Q: What are the two sequences?

A: The target, a FeoA domain protein from Thermoplasmata: MQSTTAASADRGIPISLAKAGECGTVVRITGDAGTRKFLTDLGFTVGAQVQAVTDVKGSKILAVRGSRIAVDSRMASKIYFRPE

The starting nanobody, numbered sequentially rather than by an antibody scheme: QVQLVESGGGLVQAGGSLRLSCAASGRTFSILTVGWFRQAQGKEREFVATIILVDGSTYYTNSVKGRFTISRDDATNTVYLQMNSLKPEDTAIYYCAASPGFREDLYNQPGLYHYWGQGTQVTVSS

In silico complex, binder last:
């Protein structure tokens, strides 16, 4: 059981929960090794700045370093970011 | 969890046309991108065309622009590649590929496509 305030705050929230216009920083990628590599190759690395642009049926359209990126809801749930 | 089946390949004379189909089944609601790649014997697999299902955007490799058109039928979960003005250098195995993601500047990278079909042969005779 982990319940310290600082540790909980640093976990972030899944990017699937981000609202349009929300900006933040990637803090964690979950999933198996193949999934993590796929998401990293798309540009989701710890420390990357992201902006949620819009949702389409649970899929996320995001901006990372000026590039438009889309992920489905399953993949979006494996990316944790800290909203600004 | 996604299966892709290509069809429509075959033998055709130079200048002719073929339409390839890519039918998706399984967990298709998670597919955001469908693309076509091709591999000629002795060569690396190369990008041909892709369609972003979220907004309908399409991308093509330069050698097929104006000759090939990628499109989709939302009702049947099928993506098409219409190939016109075919040339002998278009001879290859054509693969349908799909991704649960998309990155605008990396649409042509095979590594970003998670699901692949078994391929369909296209042979263009001179």
């Amino acid at each position: 059981m982990q319940s310290t305030t600082a540790a909980s705050a640093d976990r972030g929230i899944p990017i699937s929960l981000a609202k349009a216009g929300e900006c933040g920083t990637v803090v964690r990628i979950t999933g198996d090794a193949g999934t993590r590599k796929f998401l990293t190759d798309l540009g989701f690395t710890v420390g990357a700045q992201v902006q949620a642009v819009t949702d389409v049926k649970g899929s996320k359209i995001l901006a990372v370093r000026g590039s438009r990126i889309a992920v489905d809801s399953r993949m979006a749930s494996k990316i944790y970011f800290r909203p600004e | 969890q996604v299966q892709l089946v290509e069809s429509g390949g075959g033998l055709v004379q130079a200048g002719g046309s073929l339409r390839l189909s890519c039918a998706a089944s399984g967990r298709t609601f998670s597919i955001l991108t469908v693309g076509w790649f091709r591999q000629a014997q002795g060569k690396e697999r190369e990008f041909v065309a892709t369609i972003i299902l979220v907004d309908g955007s399409t991308y093509y490799t330069n050698s097929v622009k104006g000759r090939f058109t990628i499109s989709r039928d939302d009702a049947t979960n099928t993506v098409y590649l219409q190939m016109n003005s075919l040339k002998p250098e278009d001879t290859a195995i054509y693969y349908c590929a799909a991704s649960p993601g998309f990155r605008e500047d990396l649409y042509n990278q095979p590594g970003l496509y998670h699901y692949w079909g078994q391929g369909t042969q296209v042979t263009v005779s001179s």

Q: Where do they meet?

A: The target offers helical residues, including Phe38, Asp41, Leu42, Arg74 and Met75, and a strand running from Ser67 to Asp72. The nanobody engages mainly through CDR3, with help from CDR1 and CDR2. All structures and binding effects here are computed predictions, not measurements. Each candidate is compared with the parent, the best design so far.

Q: What does leucine in place of the binder's Phe29 do?

A: This CDR1 residue has no lasting target contact. The candidate ranks about level, so the parent stays. Leucine makes no contact either, which probably explains the indifference.

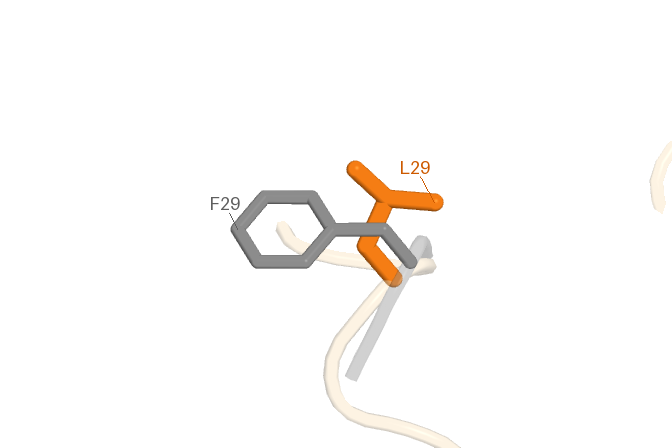
Leucine in place of Phe29, with old side chains gray, new ones orange and target residues blue, though none is near enough to appear here. Only one of the repeated predictions is pictured each time, with dashes for its possible hydrogen bonds; only those that persist from model to model count as bonds in the text.

Q: And threonine in place of Arg103?

A: In CDR3, Arg103 lies against the target's Leu42 and Ile69 and hydrogen-bonds to the Leu42 backbone. The swap is predicted to be severely damaging. No reliable pose emerges; threonine is probably too short to span those residues.

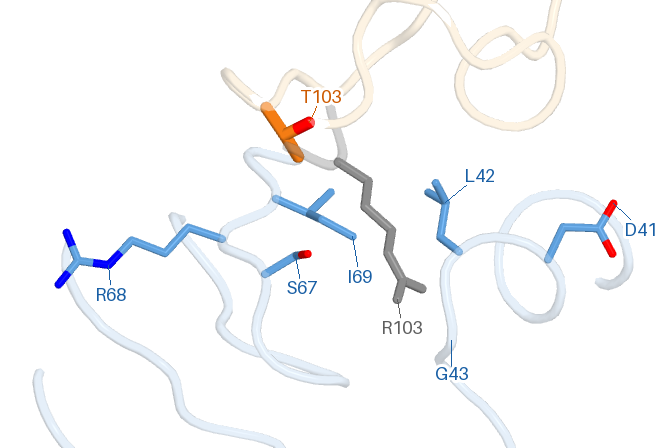
Threonine in place of Arg103, near target Leu42 and Ile69.

Q: What about lysine in place of Arg27, with serine in place of Leu32?

A: Both are in CDR1. Arg27 sits near the target's similarly charged Arg74, while Leu32 covers Ala70, Val71 and Asp72. The pair ranks far worse, and its placement is uncertain. Losing leucine's nonpolar cover is a plausible cause, though neither swap is isolated.

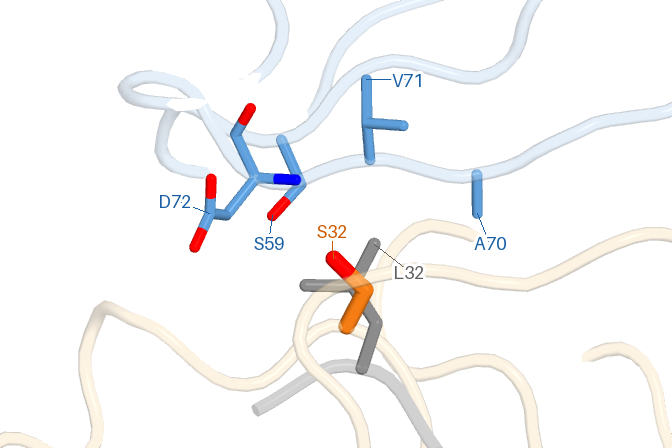
Serine in place of Leu32, near target Ala70, Val71 and Asp72.

Q: Leucine in place of Pro100, with isoleucine in place of Glu104?

A: In CDR3, Pro100 rests on the target's Phe38 and Met75 and shares a backbone hydrogen bond with Asp72. Glu104 lies along target Arg68, bonding to its backbone. This candidate underperforms badly in silico and has no dependable pose. Either swap could upset the loop's fit along the strand.

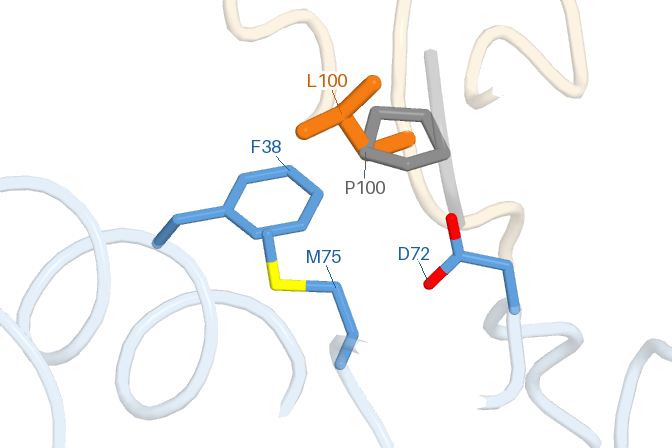
Leucine in place of Pro100, near target Phe38, Asp72 and Met75.

Q: Histidine in place of Ser30, with isoleucine in place of Arg103?

A: Ser30, in CDR1, grazes the target's Asp72; Arg103 bridges Leu42 and Ile69. The candidate ranks far worse, with no trustworthy pose. The threonine result suggests that nonpolar bulk cannot replace arginine's reach and charge, but histidine may contribute.

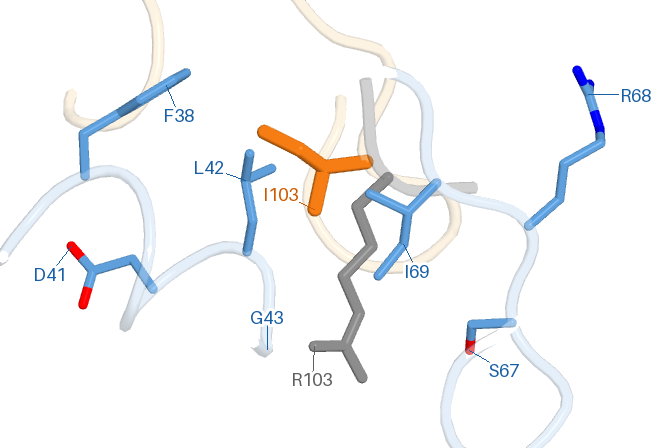
Isoleucine in place of Arg103, superimposed near target Leu42 and Ile69.

Q: Glutamate in place of Asp55?

A: Asp55, in CDR2, forms a salt bridge with the target's Arg68. The swap is predicted to be tolerated, without a gain, and is not kept. Glutamate forms the same bridge, so either length of acid seems to serve.

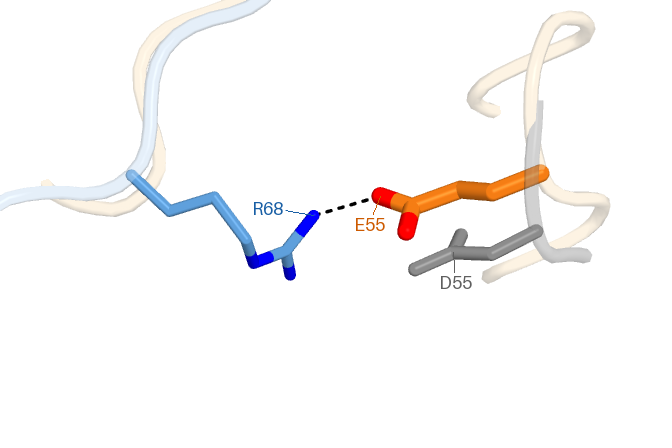
Glutamate in place of Asp55, beside target Arg68.

Q: Glutamate in place of Ser99, alanine in place of Pro100 and methionine in place of Leu106?

A: Within CDR3, Ser99 brushes the target's Phe38, Pro100 sits on Phe38 and Met75, and Leu106 skims Asp41. Together the swaps are predicted to be very damaging, leaving the pose unresolved. Proline's rigid ring may matter, but again it does not change alone.

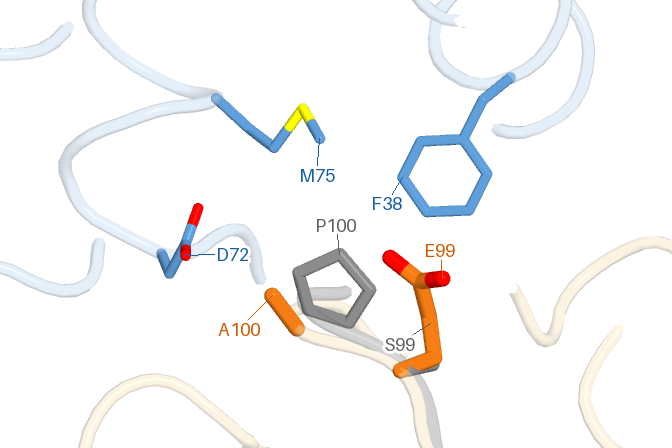
Alanine in place of Pro100 and glutamate in place of Ser99, superimposed near target Phe38, Asp72 and Met75.

Q: Lysine in place of Glu104?

A: Glu104 runs alongside the target's Arg68. Its replacement ranks far worse, and no convincing complex forms in the model. Setting a positive charge beside that arginine probably causes repulsion.

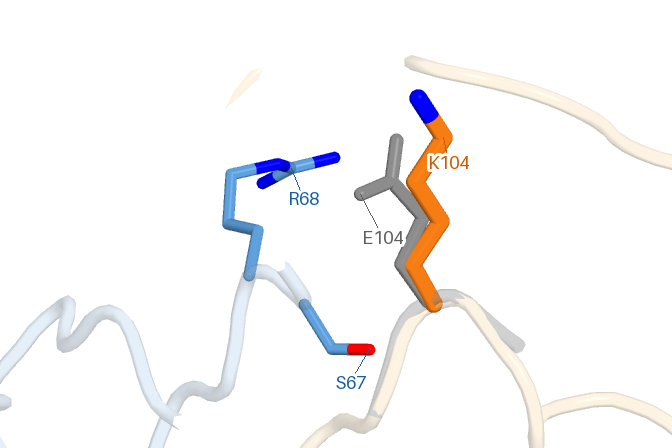
Lysine in place of Glu104, superimposed near target Ser67 and Arg68.

Q: Tyrosine in place of Gly111?

A: This CDR3 glycine has no persistent target contact. The candidate outperforms the parent in silico and replaces it. Tyrosine lies against the target's Asp41, probably adding useful surface on the helix, although Leu32 and Pro100 lose their contacts with Asp72.

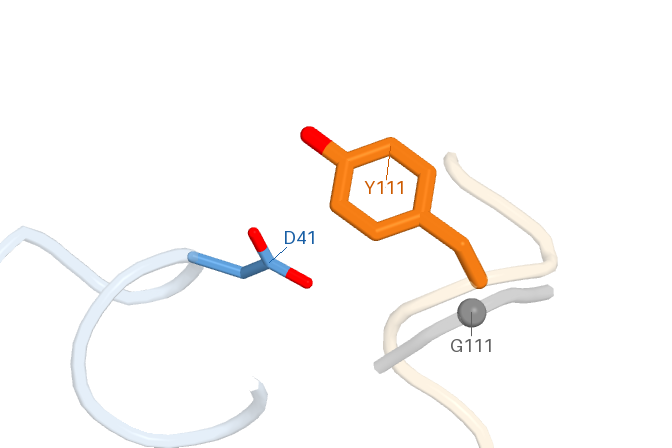
Tyrosine in place of Gly111, beside target Asp41.

Q: Lysine in place of Arg103?

A: Arginine holds its Leu42 and Ile69 contacts, with the target's positive Arg65 nearby. Lysine ranks worse. It keeps the packing and hydrogen-bonds to Ser67, but the bond to the Leu42 backbone disappears, as does the binder's Leu112 contact with Asp41. Those losses may outweigh the new bond.

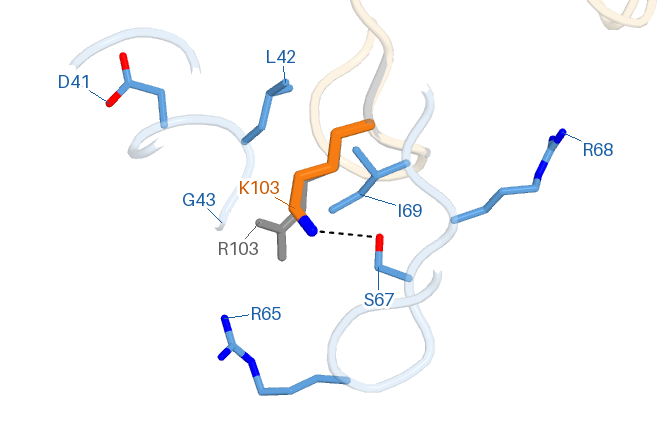
Lysine in place of Arg103, near target Leu42, Ser67 and Ile69.

Q: Phenylalanine in place of His114?

A: His114, late in CDR3, leans on the target's Phe38. The swap is predicted to be advantageous and is carried forward. Phenylalanine has no stable target contact, so its own contacts do not explain the gain. Leu32 and Pro100 do recover their hold on Asp72, perhaps through better loop seating.

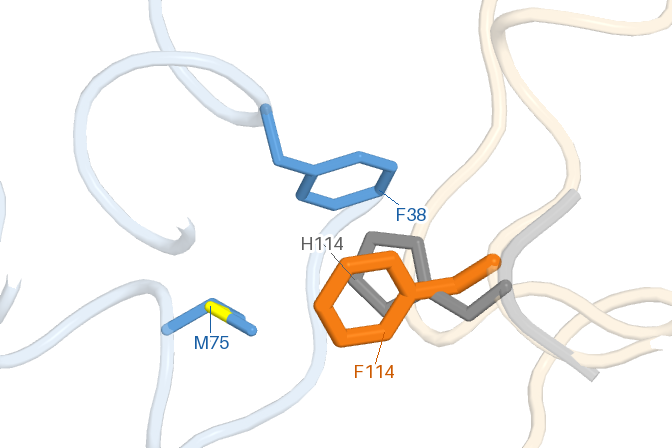
Phenylalanine in place of His114, near target Phe38 and Met75.

Q: How does lysine in place of Arg103 fare on this parent?

A: Arginine's contacts are as before, and the swap again underperforms in silico. Lysine still touches Leu42 and Ile69 but misses the backbone bond, a likely cost. A salt bridge between the binder's Glu104 and target Arg68 also goes.

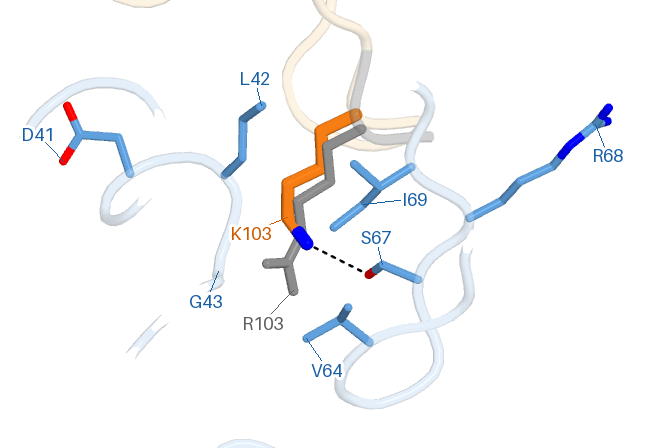
Lysine in place of Arg103, near target Leu42, Arg68 and Ile69.

Q: Valine in place of Leu112?

A: Leu112, in CDR3, contacts the target's Asp41 and Leu42. The candidate ranks far worse. Valine reaches only Leu42, so in this loop the shorter side chain seems to leave part of the helix uncovered.

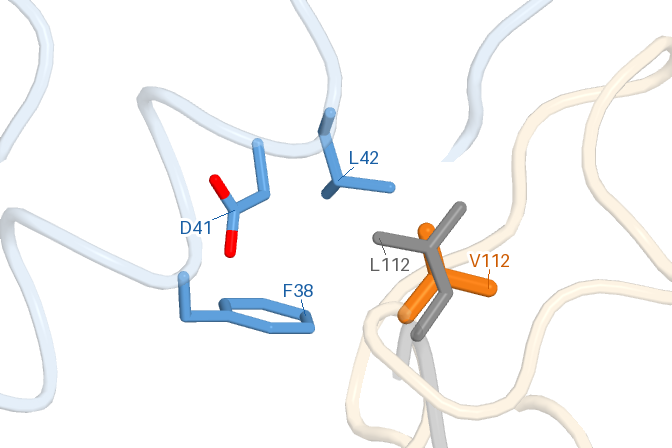
Valine in place of Leu112, near target Phe38, Asp41 and Leu42.

Q: Leucine in place of Phe29, valine in place of Gly101 and lysine in place of Arg103?

A: Phe29 is off the target, and Arg103 spans Leu42 and Ile69. Gly101, in CDR3, lightly touches Phe38, Leu42, Ala70 and Val71. The trio ranks better and becomes the parent.

Val101 nestles against Phe38, Leu42 and Val71, Lys103 keeps only Ile69, and Leu29 grazes Asp72. Tyr111 gains Leu42 and Phe114 gains Thr35, while CDR2's contacts with Val56 and Arg68 vanish, along with a Glu104 backbone bond. Valine filling a hydrophobic hollow is the likeliest benefit, since the other swaps did not help singly, but it is never tested alone.

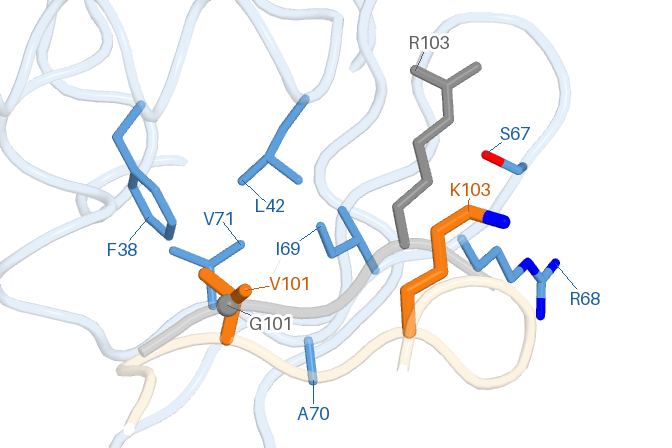
Valine in place of Gly101 and lysine in place of Arg103, near target Phe38, Leu42, Ile69 and Val71.

Q: Glutamate in place of Lys103?

A: Lysine rests on the target's Ile69. The swap is predicted to be strongly damaging. Glutamate keeps that contact, which points to charge: an acid may be unwelcome near Asp41 and the helix's backbone oxygens.

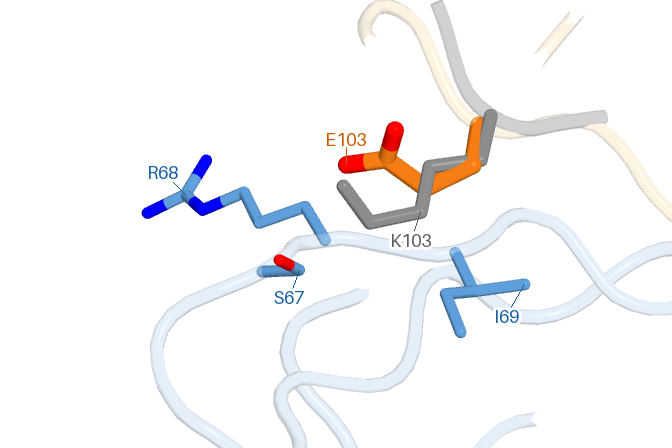
Glutamate in place of Lys103, near target Ser67, Arg68 and Ile69.

Q: Phenylalanine in place of Leu29, alanine in place of Ser99 and arginine in place of Lys103?

A: Leu29 and Ser99 just reach the target's Asp72 and Phe38, respectively, and Lys103 contacts Ile69. The candidate falls far below the parent in silico. Positions 29 and 99 lose their light contacts, while arginine regains its Leu42 packing and bond. These contacts hardly explain so large a drop.

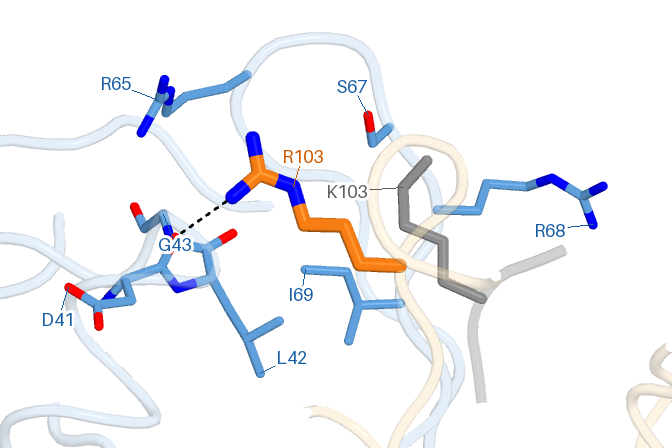
Arginine in place of Lys103, near target Leu42 and Ile69.

Q: Glutamate in place of Val101, arginine in place of Lys103 and glycine in place of Tyr111?

A: Val101 fills the hydrophobic hollow, Lys103 touches Ile69, and Tyr111 covers Asp41 and Leu42. This candidate ranks far worse. The pose changes: Glu101 moves to Ser67 and Ile69, Arg103 lies on Ser67, and Gly111 loses contact. A charge probably suits the hollow poorly, and removing tyrosine may compound that.

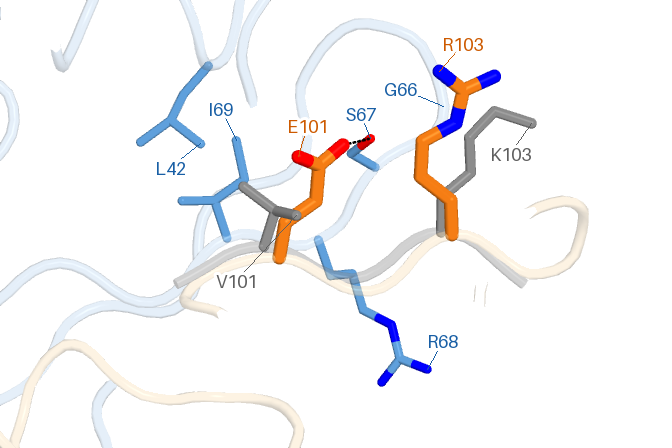
Glutamate in place of Val101 and arginine in place of Lys103, superimposed near target Ser67 and Ile69.

Q: Arginine in place of Lys103, glycine in place of Tyr111 and valine in place of Leu112?

A: Lys103 and Tyr111 sit as just described, while Leu112 now only brushes the target's Phe38 and Leu42. The set is predicted to be highly damaging. Arginine contacts Ser67 and Ile69, but glycine and valine merely skim the helix. Losing tyrosine's coverage is a plausible cause.

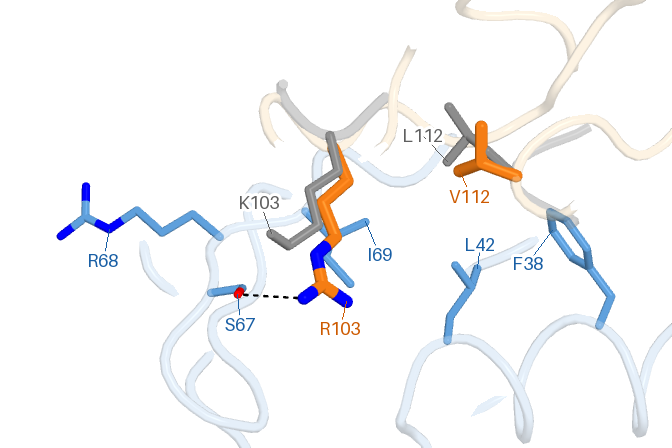
Arginine in place of Lys103 and valine in place of Leu112, near target Phe38, Leu42, Ser67 and Ile69.

Q: Glycine in place of Leu106, with valine in place of Leu112?

A: Both leucines make only glancing contact with the target's Leu42, and Leu112 also with Phe38. The pair ranks far better and is kept. Gly106 has no lasting contact, while Val112 settles on Leu42. The binder's Thr28 backbone gains a hydrogen bond to Arg74, and Asp105 gains one to Ser67. Glycine may let the loop relax, which could explain why valine now fits, though the swaps cannot be separated.

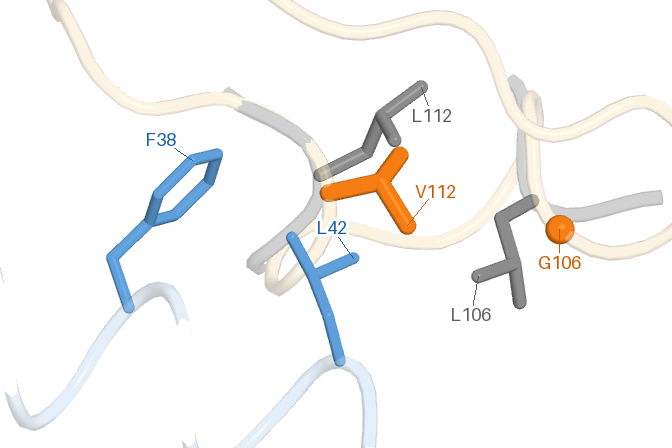
Glycine in place of Leu106 and valine in place of Leu112, near target Phe38 and Leu42.

Q: Which design is best overall?

A: That candidate, which ranks far better than the start and has a confidently predicted interface. It carries Leu29, Val101, Lys103, Gly106, Tyr111, Val112 and Phe114.

Its sequence: QVQLVESGGGLVQAGGSLRLSCAASGRTLSILTVGWFRQAQGKEREFVATIILVDGSTYYTNSVKGRFTISRDDATNTVYLQMNSLKPEDTAIYYCAASPVFKEDGYNQPYVYFYWGQGTQVTVSS

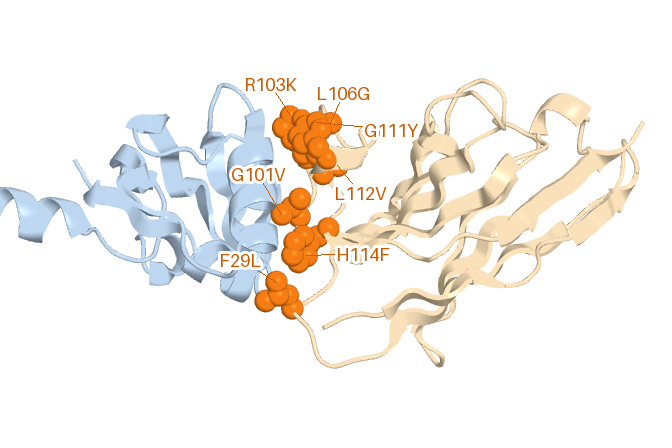
The final complex, with the target pale blue, the binder pale orange and changed side chains as orange spheres.

Q: What does this target want from a binder?

A: The predictions favor nonpolar coverage of its helices and hydrogen bonds along its strand. Pro100 and Phe114 cover the target's Phe38 and Met75, a compact hydrophobic Val101 fills the hollow, and aromatic Tyr111 joins Val112 over Leu42. The backbones of Pro100 and Phe102 pair with Asp72 and Ala70, and Asp105 bonds to Ser67. From CDR1, Leu32 covers Ala70 and Val71, Leu29 meets Arg74 and Met75, and Ser30 bonds to Asp72.

Position 103 favors a long, positive side chain over Ile69: arginine does better in the earlier parents, while the best design has lysine. Valine at 112 appears in an improved design only alongside glycine at 106.

The predictions argue against threonine or glutamate at 103 and lysine at 104. Less certainly, because other swaps accompany them, they discourage a charge at 101, serine at 32, and losing Pro100 or Tyr111.